User: A phenylalanine stands out on the helical face of this target, a greasy ring in a neighborhood crowded with acidic side chains. The target is the Hpt domain-containing protein from Caldithrix sp., and the binder is a nanobody. How does the starting design meet that site?
Target sequence: METLRIDPKKIEELKELVDEDDPDFLIGLLEDYMDNSEENLKAIRYAIQAKDTVTVVTTAHSLKGASSNIGAVNMTELSGQLEHLGRGQTLEGAVELIDQLEGEFVEVKCELEKETARAGKV
Starting nanobody sequence: QVQLQESGGGLVQAGGSLRLSCAASGNISGITYMGWYRQAPGKEREFVAGINSRNTYYADSVKGRFTISRDNAKNTVYLQMNSLKPEDTAVYYCAAFNLNTMKFYWGQGTQVTVSS

In silico complex, binder last:
Amino acid sequence: METLRIDPKKIEELKELVDEDDPDFLIGLLEDYMDNSEENLKAIRYAIQAKDTVTVVTTAHSLKGASSNIGAVNMTELSGQLEHLGRGQTLEGAVELIDQLEGEFVEVKCELEKETARAGKV
Amino acid sequence: QVQLQESGGGLVQAGGSLRLSCAASGNISGITYMGWYRQAPGKEREFVAGINSRNTYYADSVKGRFTISRDNAKNTVYLQMNSLKPEDTAVYYCAAFNLNTMKFYWGQGTQVTVSS
Repeated sequence: METLRIDPKKIEELKELVDEDDPDFLIGLLEDYMDNSEENLKAIRYAIQAKDTVTVVTTAHSLKGASSNIGAVNMTELSGQLEHLGRGQTLEGAVELIDQLEGEFVEVKCELEKETARAGKV
Repeated sequence: QVQLQESGGGLVQAGGSLRLSCAASGNISGITYMGWYRQAPGKEREFVAGINSRNTYYADSVKGRFTISRDNAKNTVYLQMNSLKPEDTAVYYCAAFNLNTMKFYWGQGTQVTVSS
């Protein structure tokens, strides 16, 4: 567990945005991230199959931003690579990248679900 | 970048109902949370209700009387306020949080006045 998929400094920054009297905000934000990311990953894969580079760029950019803000380090890196690829108006290698991104999301979702379940028991 | 427009406030007798609406526009692609807050004269702003993709949340003082809901196709959140009390008198503010920008956005507020 020495290599973190989620940067705890970013999680702490999110906690500082809200009053401590609203603990459900963080849980809800992480739930929204997981749901939106799953939808974005599906949209990226469909866009790759349709050769729609514009959608790949815009959707990868959004996923990169959200991932960076919750501290999902590998999600940020992989979505950035996919965004860069689409900006070059090519999709060579895009299937490999979305496969890696989907695999990383499974691991990130597992970690975030542990976080939201633990907070919910308090 | 994100504009929130509240509507539906007004004057109502105790025991009555009002429905508030808040429409979001602009760069809304990262909006993950929307909620309602209120501020009565001489008091601090307080949480009323919130909604995300999975859940709704309520302050204890409004549970069972107020219902938050969202129409994602219209980017609009609603607050159905039933069994209103004079203590509910306040300016009601819509808020939204954008995960991509890390910013809260606030509406201008709508006055709700509950008379005895």

Advisor: The ring is the target's Phe25. In the starting design, Tyr33, Phe97 and Phe104 of the nanobody all pack on it. The second CDR loop (CDR2) faces the target's acids, with Arg54 in a salt bridge to Asp35, while the third (CDR3) lies over Leu14, Leu17, Ala66 and Ile70. Numbers simply count along each chain. The structures and all effects on binding described here are computed by a prediction model; none was measured in a laboratory.

User: Take N55R/Y57F/M102L first. What do those residues do, and how does the variant fare?

Advisor: Asn55 and Tyr57 sit in CDR2, where Asn55 hydrogen-bonds with the target's Glu31 and Tyr57 packs on Asp24. Met102, in CDR3, packs on Leu14 and Asn69. Together the edits are predicted to be strongly advantageous, and all three are carried forward. Arg55 now forms a salt bridge with Glu31, Phe57 reaches Gly28 as well as Asp24, and Leu102 packs on Leu17 and Asn69. Opposite charge at Glu31 probably helps, but the edits' shares can't be separated.

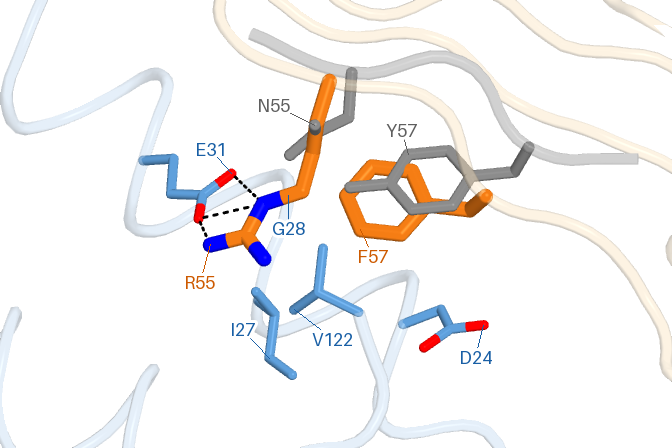
Y57F and N55R near the target's Asp24, Gly28 and Glu31, with the old side chains in gray, the new ones in orange and the target's residues in blue. In every panel, a dashed line is a polar contact in that particular model; only those that persist from model to model count as bonds in the text.

User: Next is Y33V, in the first CDR loop (CDR1). What does the tyrosine touch, and what does valine do?

Advisor: Tyr33 packs on the target's Phe25. Replacing it is predicted to be advantageous, so Val33 joins the working design. Valine still packs on Phe25, adds Gly28 and Leu29, and its backbone hydrogen-bonds with Asp32. A smaller, wholly nonpolar side chain may simply suit this greasy patch better. Nearby, the binder's Arg55 also gains a salt bridge with Asp24.

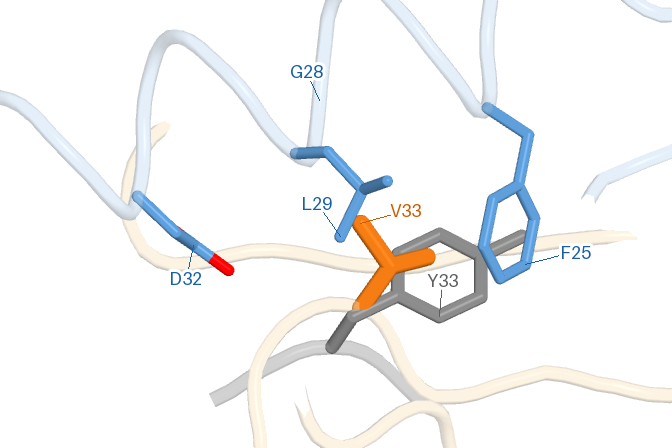
Y33V beside the target's Phe25, Gly28, Leu29 and Asp32.

User: One position earlier, what about T32R?

Advisor: The binder's Thr32 packs on the target's Leu29 and Asp32. Although arginine looks natural beside an acid, this edit alone is predicted to be damaging, and the working design keeps Thr32. Arg32 packs on Asp32 and Asn36 and hydrogen-bonds with Asn36, but forms no salt bridge. Meanwhile the salt bridge between the binder's Arg55 and Asp24 disappears. Perhaps the new positive charge is poorly paired here.

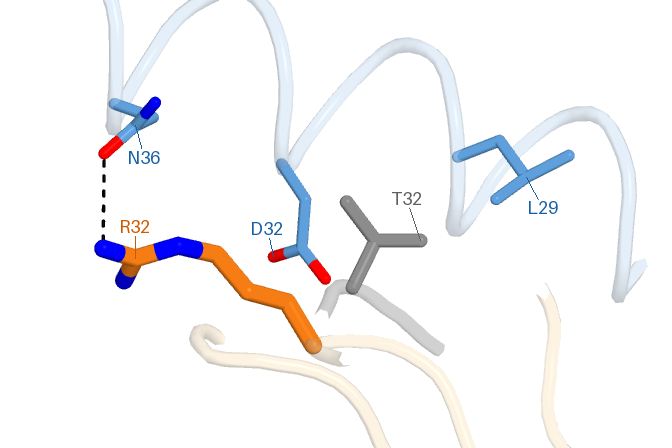
T32R with the target's Leu29, Asp32 and Asn36.

User: Then consider N52D/F97W/L99M, one edit in CDR2 and two in CDR3.

Advisor: The side chain of Asn52 hydrogen-bonds with the backbone of Gly28 and with Glu31. Phe97 packs on Leu14, Val18, Phe25 and Leu29; Leu99 packs on Leu14, Ala66, Ile70 and the target's Tyr33. This variant is predicted to be severely damaging and is set aside. The model settles on no reliable placement for it, so there are no new contacts to compare. Asp52 would put a negative charge near Glu31 and Asp32, a plausible problem, though the blame can't be assigned to one edit.

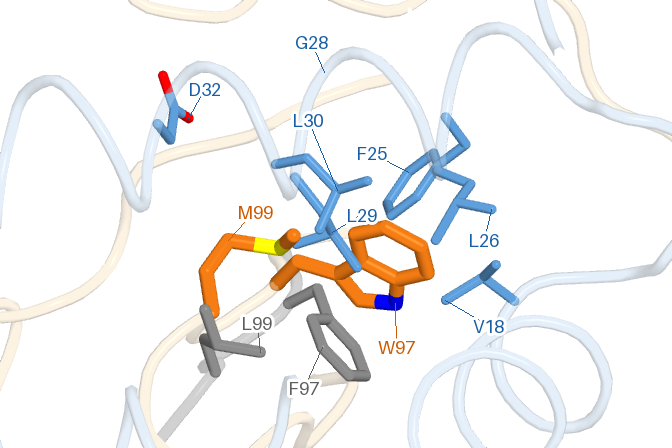
L99M and F97W, laid onto the earlier design's pose, near the target's Val18, Phe25 and Leu29.

User: What if T32R returns with company, as S29F/T32R/F104W?

Advisor: Ser29, in CDR1, has no steady contact with the target. Thr32 packs on Leu29 and Asp32, and Phe104, in CDR3, on Val18 and Phe25. The trio is predicted to be tolerated, with no clear change, so the working design stays as it was. Phe29 still finds no steady contact. Arg32 now forms salt bridges with Asp32 and Glu39, and Trp104 keeps its packing while its side chain hydrogen-bonds with the backbone of Leu17. Better charge pairing may be why Arg32 is accepted here.

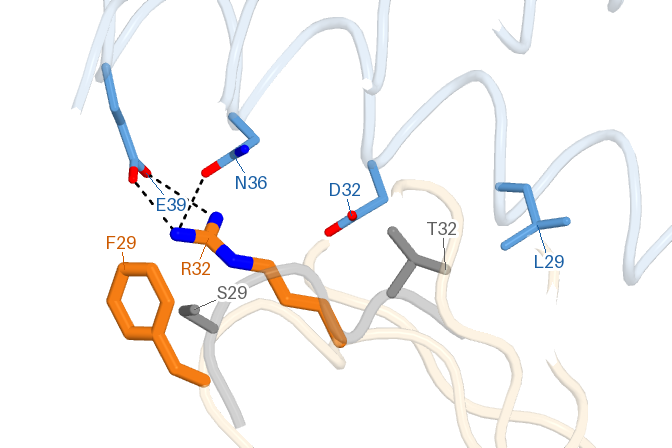
T32R and S29F near the target's Leu29, Asp32, Asn36 and Glu39.

User: Moving to CDR3, how does N100L behave on its own?

Advisor: Asn100 packs on Ala66, its side chain hydrogen-bonds with the backbone of Ser62, and its own backbone hydrogen-bonds with Asn69. Leucine is predicted to be tolerated, roughly level with asparagine, and is not carried forward. It loses the side-chain hydrogen bond but packs on Gly65 and Ala66, and the backbone bond to Asn69 survives. Greasy contact may make up for the lost polar one.

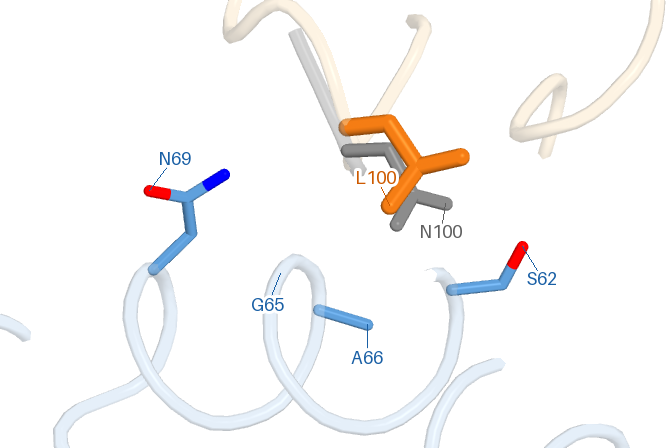
N100L beside the target's Ser62, Gly65, Ala66 and Asn69.

User: And S29F/T32R/N100L together?

Advisor: The starting points are familiar: Ser29 without steady contact, Thr32 on Leu29 and Asp32, Asn100 on Ser62, Ala66 and Asn69. This time the prediction is heavily damaging, and none of the three is kept. Leu100 packs on Ser62 and Ala66, while Arg32 packs on Asp32 without a salt bridge. That unpaired charge may contribute, but the contacts don't fully explain so large a drop.

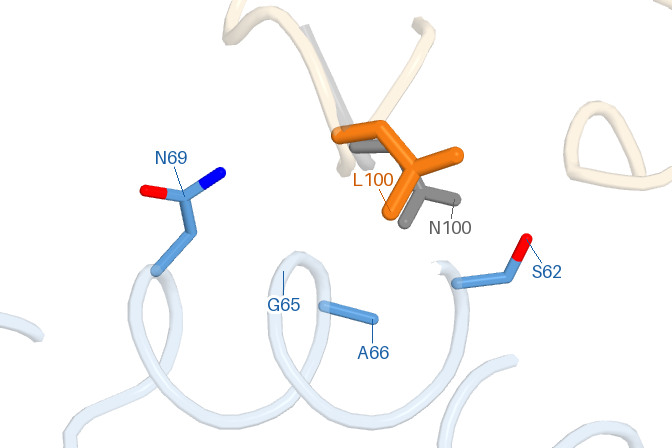
N100L in the S29F/T32R/N100L variant, with the target's Ser62, Gly65, Ala66 and Asn69.

User: Now V33L/R54V/L99W, spread over all three loops.

Advisor: Val33 packs on Phe25, Gly28 and Leu29; Arg54 holds its salt bridge with Asp35; Leu99 packs on Leu14, Ala66, Ile70 and the target's Tyr33. Changing all three is predicted to be very damaging, so the working design is unchanged. Leu33 loses Gly28, Val54 can only pack on Glu31 and Asp35, and Trp99 shifts to Leu29, Asn69 and Ile70. Losing a positive charge among acids likely hurts, though no edit is isolated.

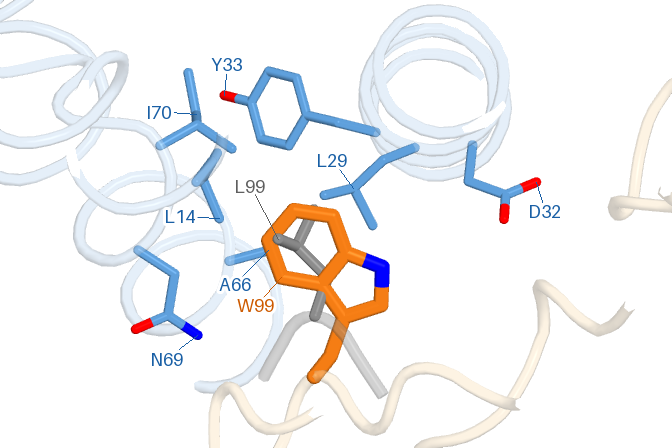
L99W near the target's Leu14, Leu29, Ala66, Asn69 and Ile70.

User: How about S53H/F57P/L102Y?

Advisor: Ser53 hydrogen-bonds with Asp32 and Asp35, Phe57 packs on Asp24 and Phe25, and Leu102 packs on Leu17 and Asn69. The model expects a large loss: the variant is strongly damaging, and the earlier residues stay. It has no dependable pose, so the new contacts are unknown. Proline removes the aromatic ring at position 57, which may matter, but the other two edits could share the blame.

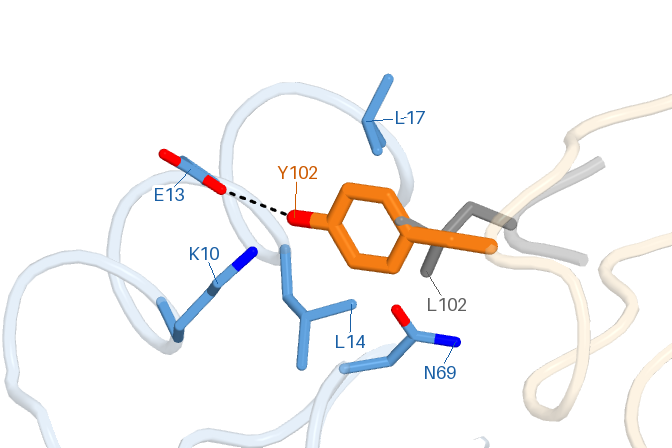
L102Y with the target's Leu14, Leu17 and Asn69.

User: And T32R/S53Y/F104W?

Advisor: Here Thr32 packs on Leu29 and Asp32, Ser53 hydrogen-bonds with Asp32 and Asp35, and Phe104 packs on Val18 and Phe25. The combination is predicted to be strongly advantageous, and all three edits enter the working design. Arg32 forms salt bridges with Asp32 and Glu39, and the side chain of Trp104 hydrogen-bonds with the backbone of Leu17. Tyr53, by contrast, makes only slight contact with Asp32. Charge pairing at Arg32 is a likely contributor, but the gain belongs to the set.

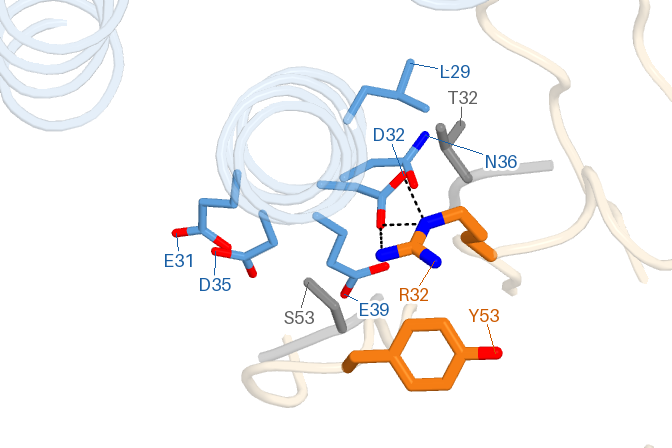
T32R and S53Y near the target's Asp32, Asp35, Asn36 and Glu39.

User: From there, what does F57L/Y58T/L99F do?

Advisor: Phe57 packs on Asp24, Phe25 and Gly28, its neighbor Tyr58 only grazes Asp24, and Leu99 packs on Leu14, Ile70 and the target's Tyr33. The variant is predicted to be severely damaging and goes no further. With no trustworthy pose, its contacts can't be read. Loss of the aromatic ring at 57 is one possible cause, inseparable from the rest.

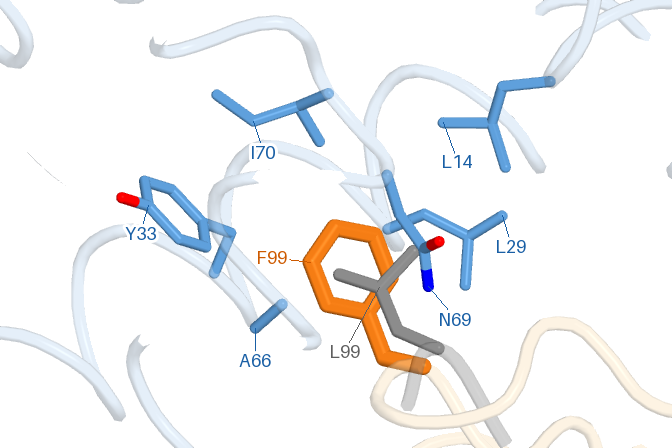
L99F with the target's Leu14, Leu29, Ala66 and Ile70.

User: A gentler test, then: F57Y alone, which keeps the ring?

Advisor: Phe57 touches Asp24, Phe25 and Gly28. Even this single hydroxyl is predicted to be damaging, so phenylalanine remains. Tyr57 packs on the same three residues, so the contacts don't explain the loss; the added polarity may be unwelcome in this spot.

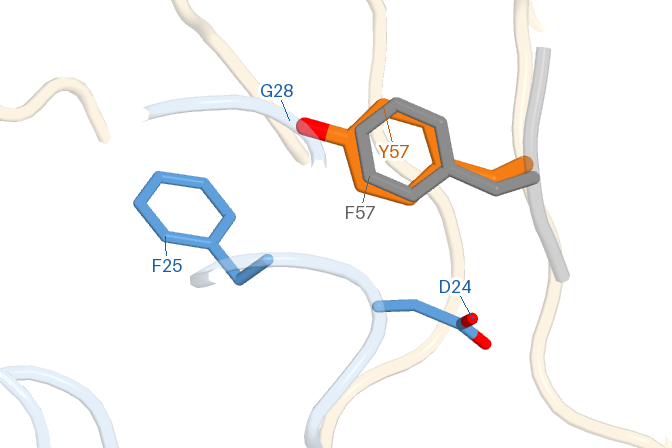
F57Y beside the target's Asp24, Phe25 and Gly28.

User: What about F57Y with two CDR3 edits, as F57Y/L102F/W104F?

Advisor: Besides Phe57's contacts, this alters Leu102, which packs on Leu17 and Asn69, and Trp104, which packs on Val18 and Phe25 and hydrogen-bonds with the backbone of Leu17. The predicted effect is strongly damaging, and the working design holds. Tyr57 gains a hydrogen bond with Glu31 but no longer packs on Phe25. Phe102 packs on Leu14 and Asn69, and Phe104 packs on Leu17, Val18 and Phe25. Phenylalanine can't replace tryptophan's side-chain hydrogen bond, a likely part of the cost.

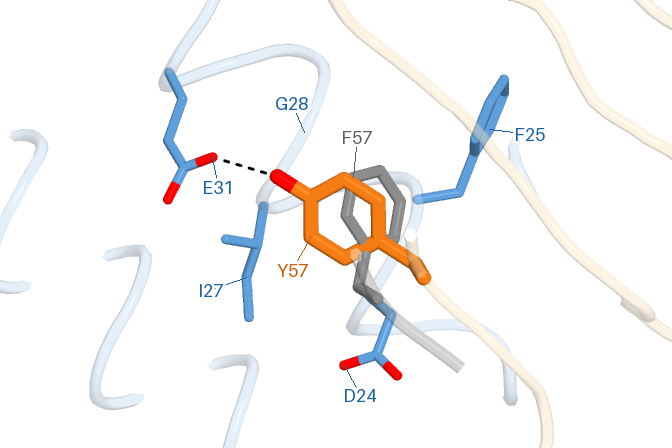
F57Y, from the variant with L102F and W104F, near the target's Asp24, Phe25, Gly28 and Glu31.

User: And N52K/Y53T/N100L?

Advisor: Asn52 bonds through its side chain with Glu31 and the backbone of Gly28, Tyr53 lightly touches Asp32, and Asn100 holds Ser62, Ala66 and Asn69. Replacing all three is predicted to be highly damaging, so they stay. The pose is too uncertain to show what the new residues touch. Leu100 and Lys52 both give up asparagine's polar amide, which may matter, but the cause remains open.

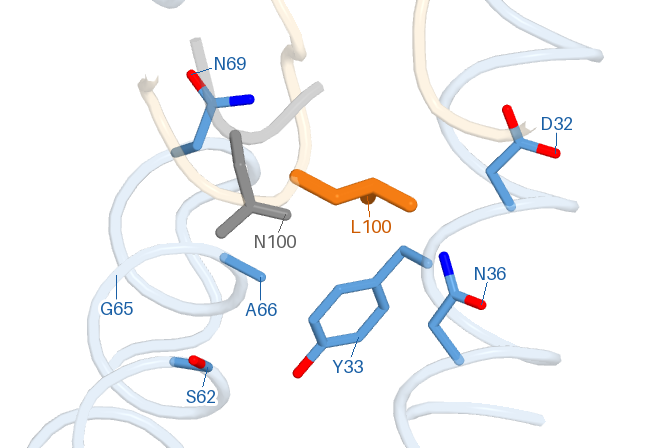
N100L with the target's Ser62, Gly65, Ala66 and Asn69.

User: Try V33I/R55E/F57R.

Advisor: Val33 packs on Phe25, Gly28, Leu29 and Asp32, Arg55 makes its salt bridge with Glu31, and Phe57 covers Asp24, Phe25 and Gly28. The swap is predicted to be profoundly damaging and is dropped. No reliable pose emerges. Glu55 would set like charge against Glu31, a sensible suspect, though the three edits were made together.

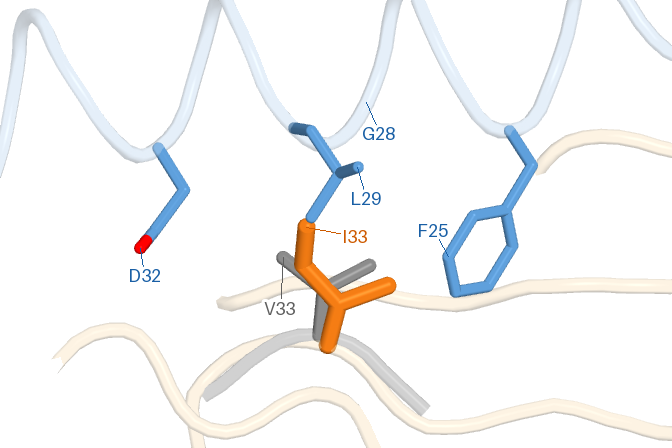
V33I, laid onto the earlier design's pose, near the target's Phe25, Gly28, Leu29 and Asp32.

User: Returning to position 100, what about N100D alone?

Advisor: Asn100 packs on Ala66 and reaches the backbone of Ser62 through its side chain. Aspartate is predicted to be damaging, and asparagine is retained. Asp100 still hydrogen-bonds with Ser62, and its backbone with Asn69, but the packing on Ala66 is gone. A charged group probably suits this spot less well than a neutral amide.

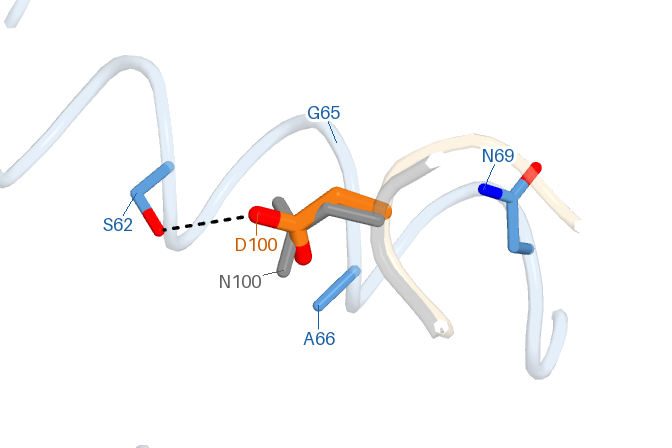
N100D beside the target's Ser62, Gly65, Ala66 and Asn69.

User: And V33I/G35S/L102R?

Advisor: Val33 rests on Phe25, Gly28, Leu29 and Asp32, Gly35 just brushes Phe25, and Leu102 packs on Leu17 and Asn69. Together these edits are predicted to be strongly damaging, and none is adopted. Ile33 loses Leu29, and Ser35 has no steady contact. Arg102 gains a salt bridge with Glu13 but sits near Lys10, whose like charge may offset it.

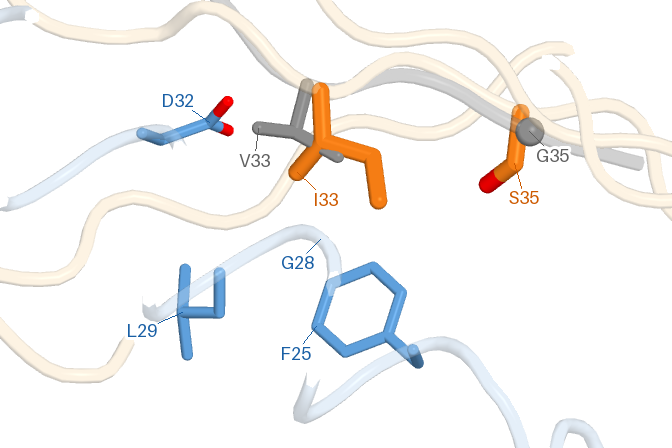
V33I and G35S with the target's Phe25, Gly28, Leu29 and Asp32.

User: Which design stands at the end?

Advisor: The best is the one set by T32R/S53Y/F104W, built on N55R/Y57F/M102L and Y33V. It is predicted to be far better than the starting design.
Final nanobody sequence: QVQLQESGGGLVQAGGSLRLSCAASGNISGIRVMGWYRQAPGKEREFVAGINYRRTFYADSVKGRFTISRDNAKNTVYLQMNSLKPEDTAVYYCAAFNLNTLKWYWGQGTQVTVSS

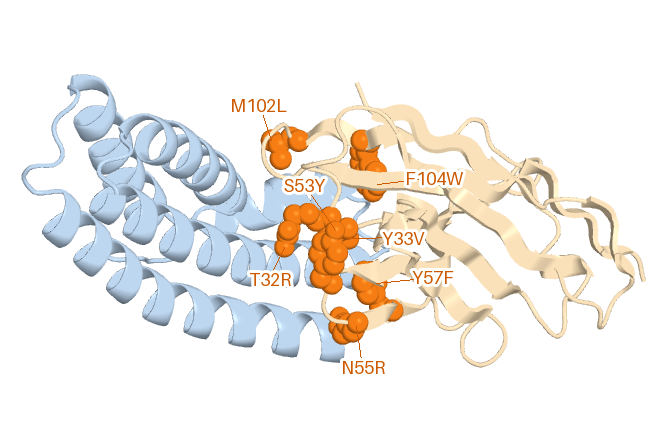
The whole final complex, with the target in pale blue, the binder in pale orange, and the side chains that differ from the start as orange spheres.

User: So what does this target want from a binder?

Advisor: The predictions favor a greasy center ringed by positive charge. Around the target's Phe25, they favor a small nonpolar residue at binder position 33, where valine beats tyrosine, and phenylalanine at 57, where even tyrosine costs something. Phe97, Leu99 and Leu102 cover the hydrophobic helices; every replacement tried there fails, but always alongside other edits. Trp104 adds a polar link to Leu17, though its own share of the gain is unproven.

Against the acids, Arg54 and Arg55 pair with Asp35 and Glu31. Arg32 seems to help only in the right setting: both variants where it lacks a salt bridge do worse. At 52 and 100, a neutral asparagine is the safer choice. Aspartate at 100 is damaging by itself, while leucine there is tolerated alone but fails in combinations. Tyr53 arrived with a winning set, yet its contact is too slight to say why.

What to avoid, then, is negative charge facing Glu31 and Asp32, polar additions at 57, and several changes at once to the residues that cover the hydrophobic helices.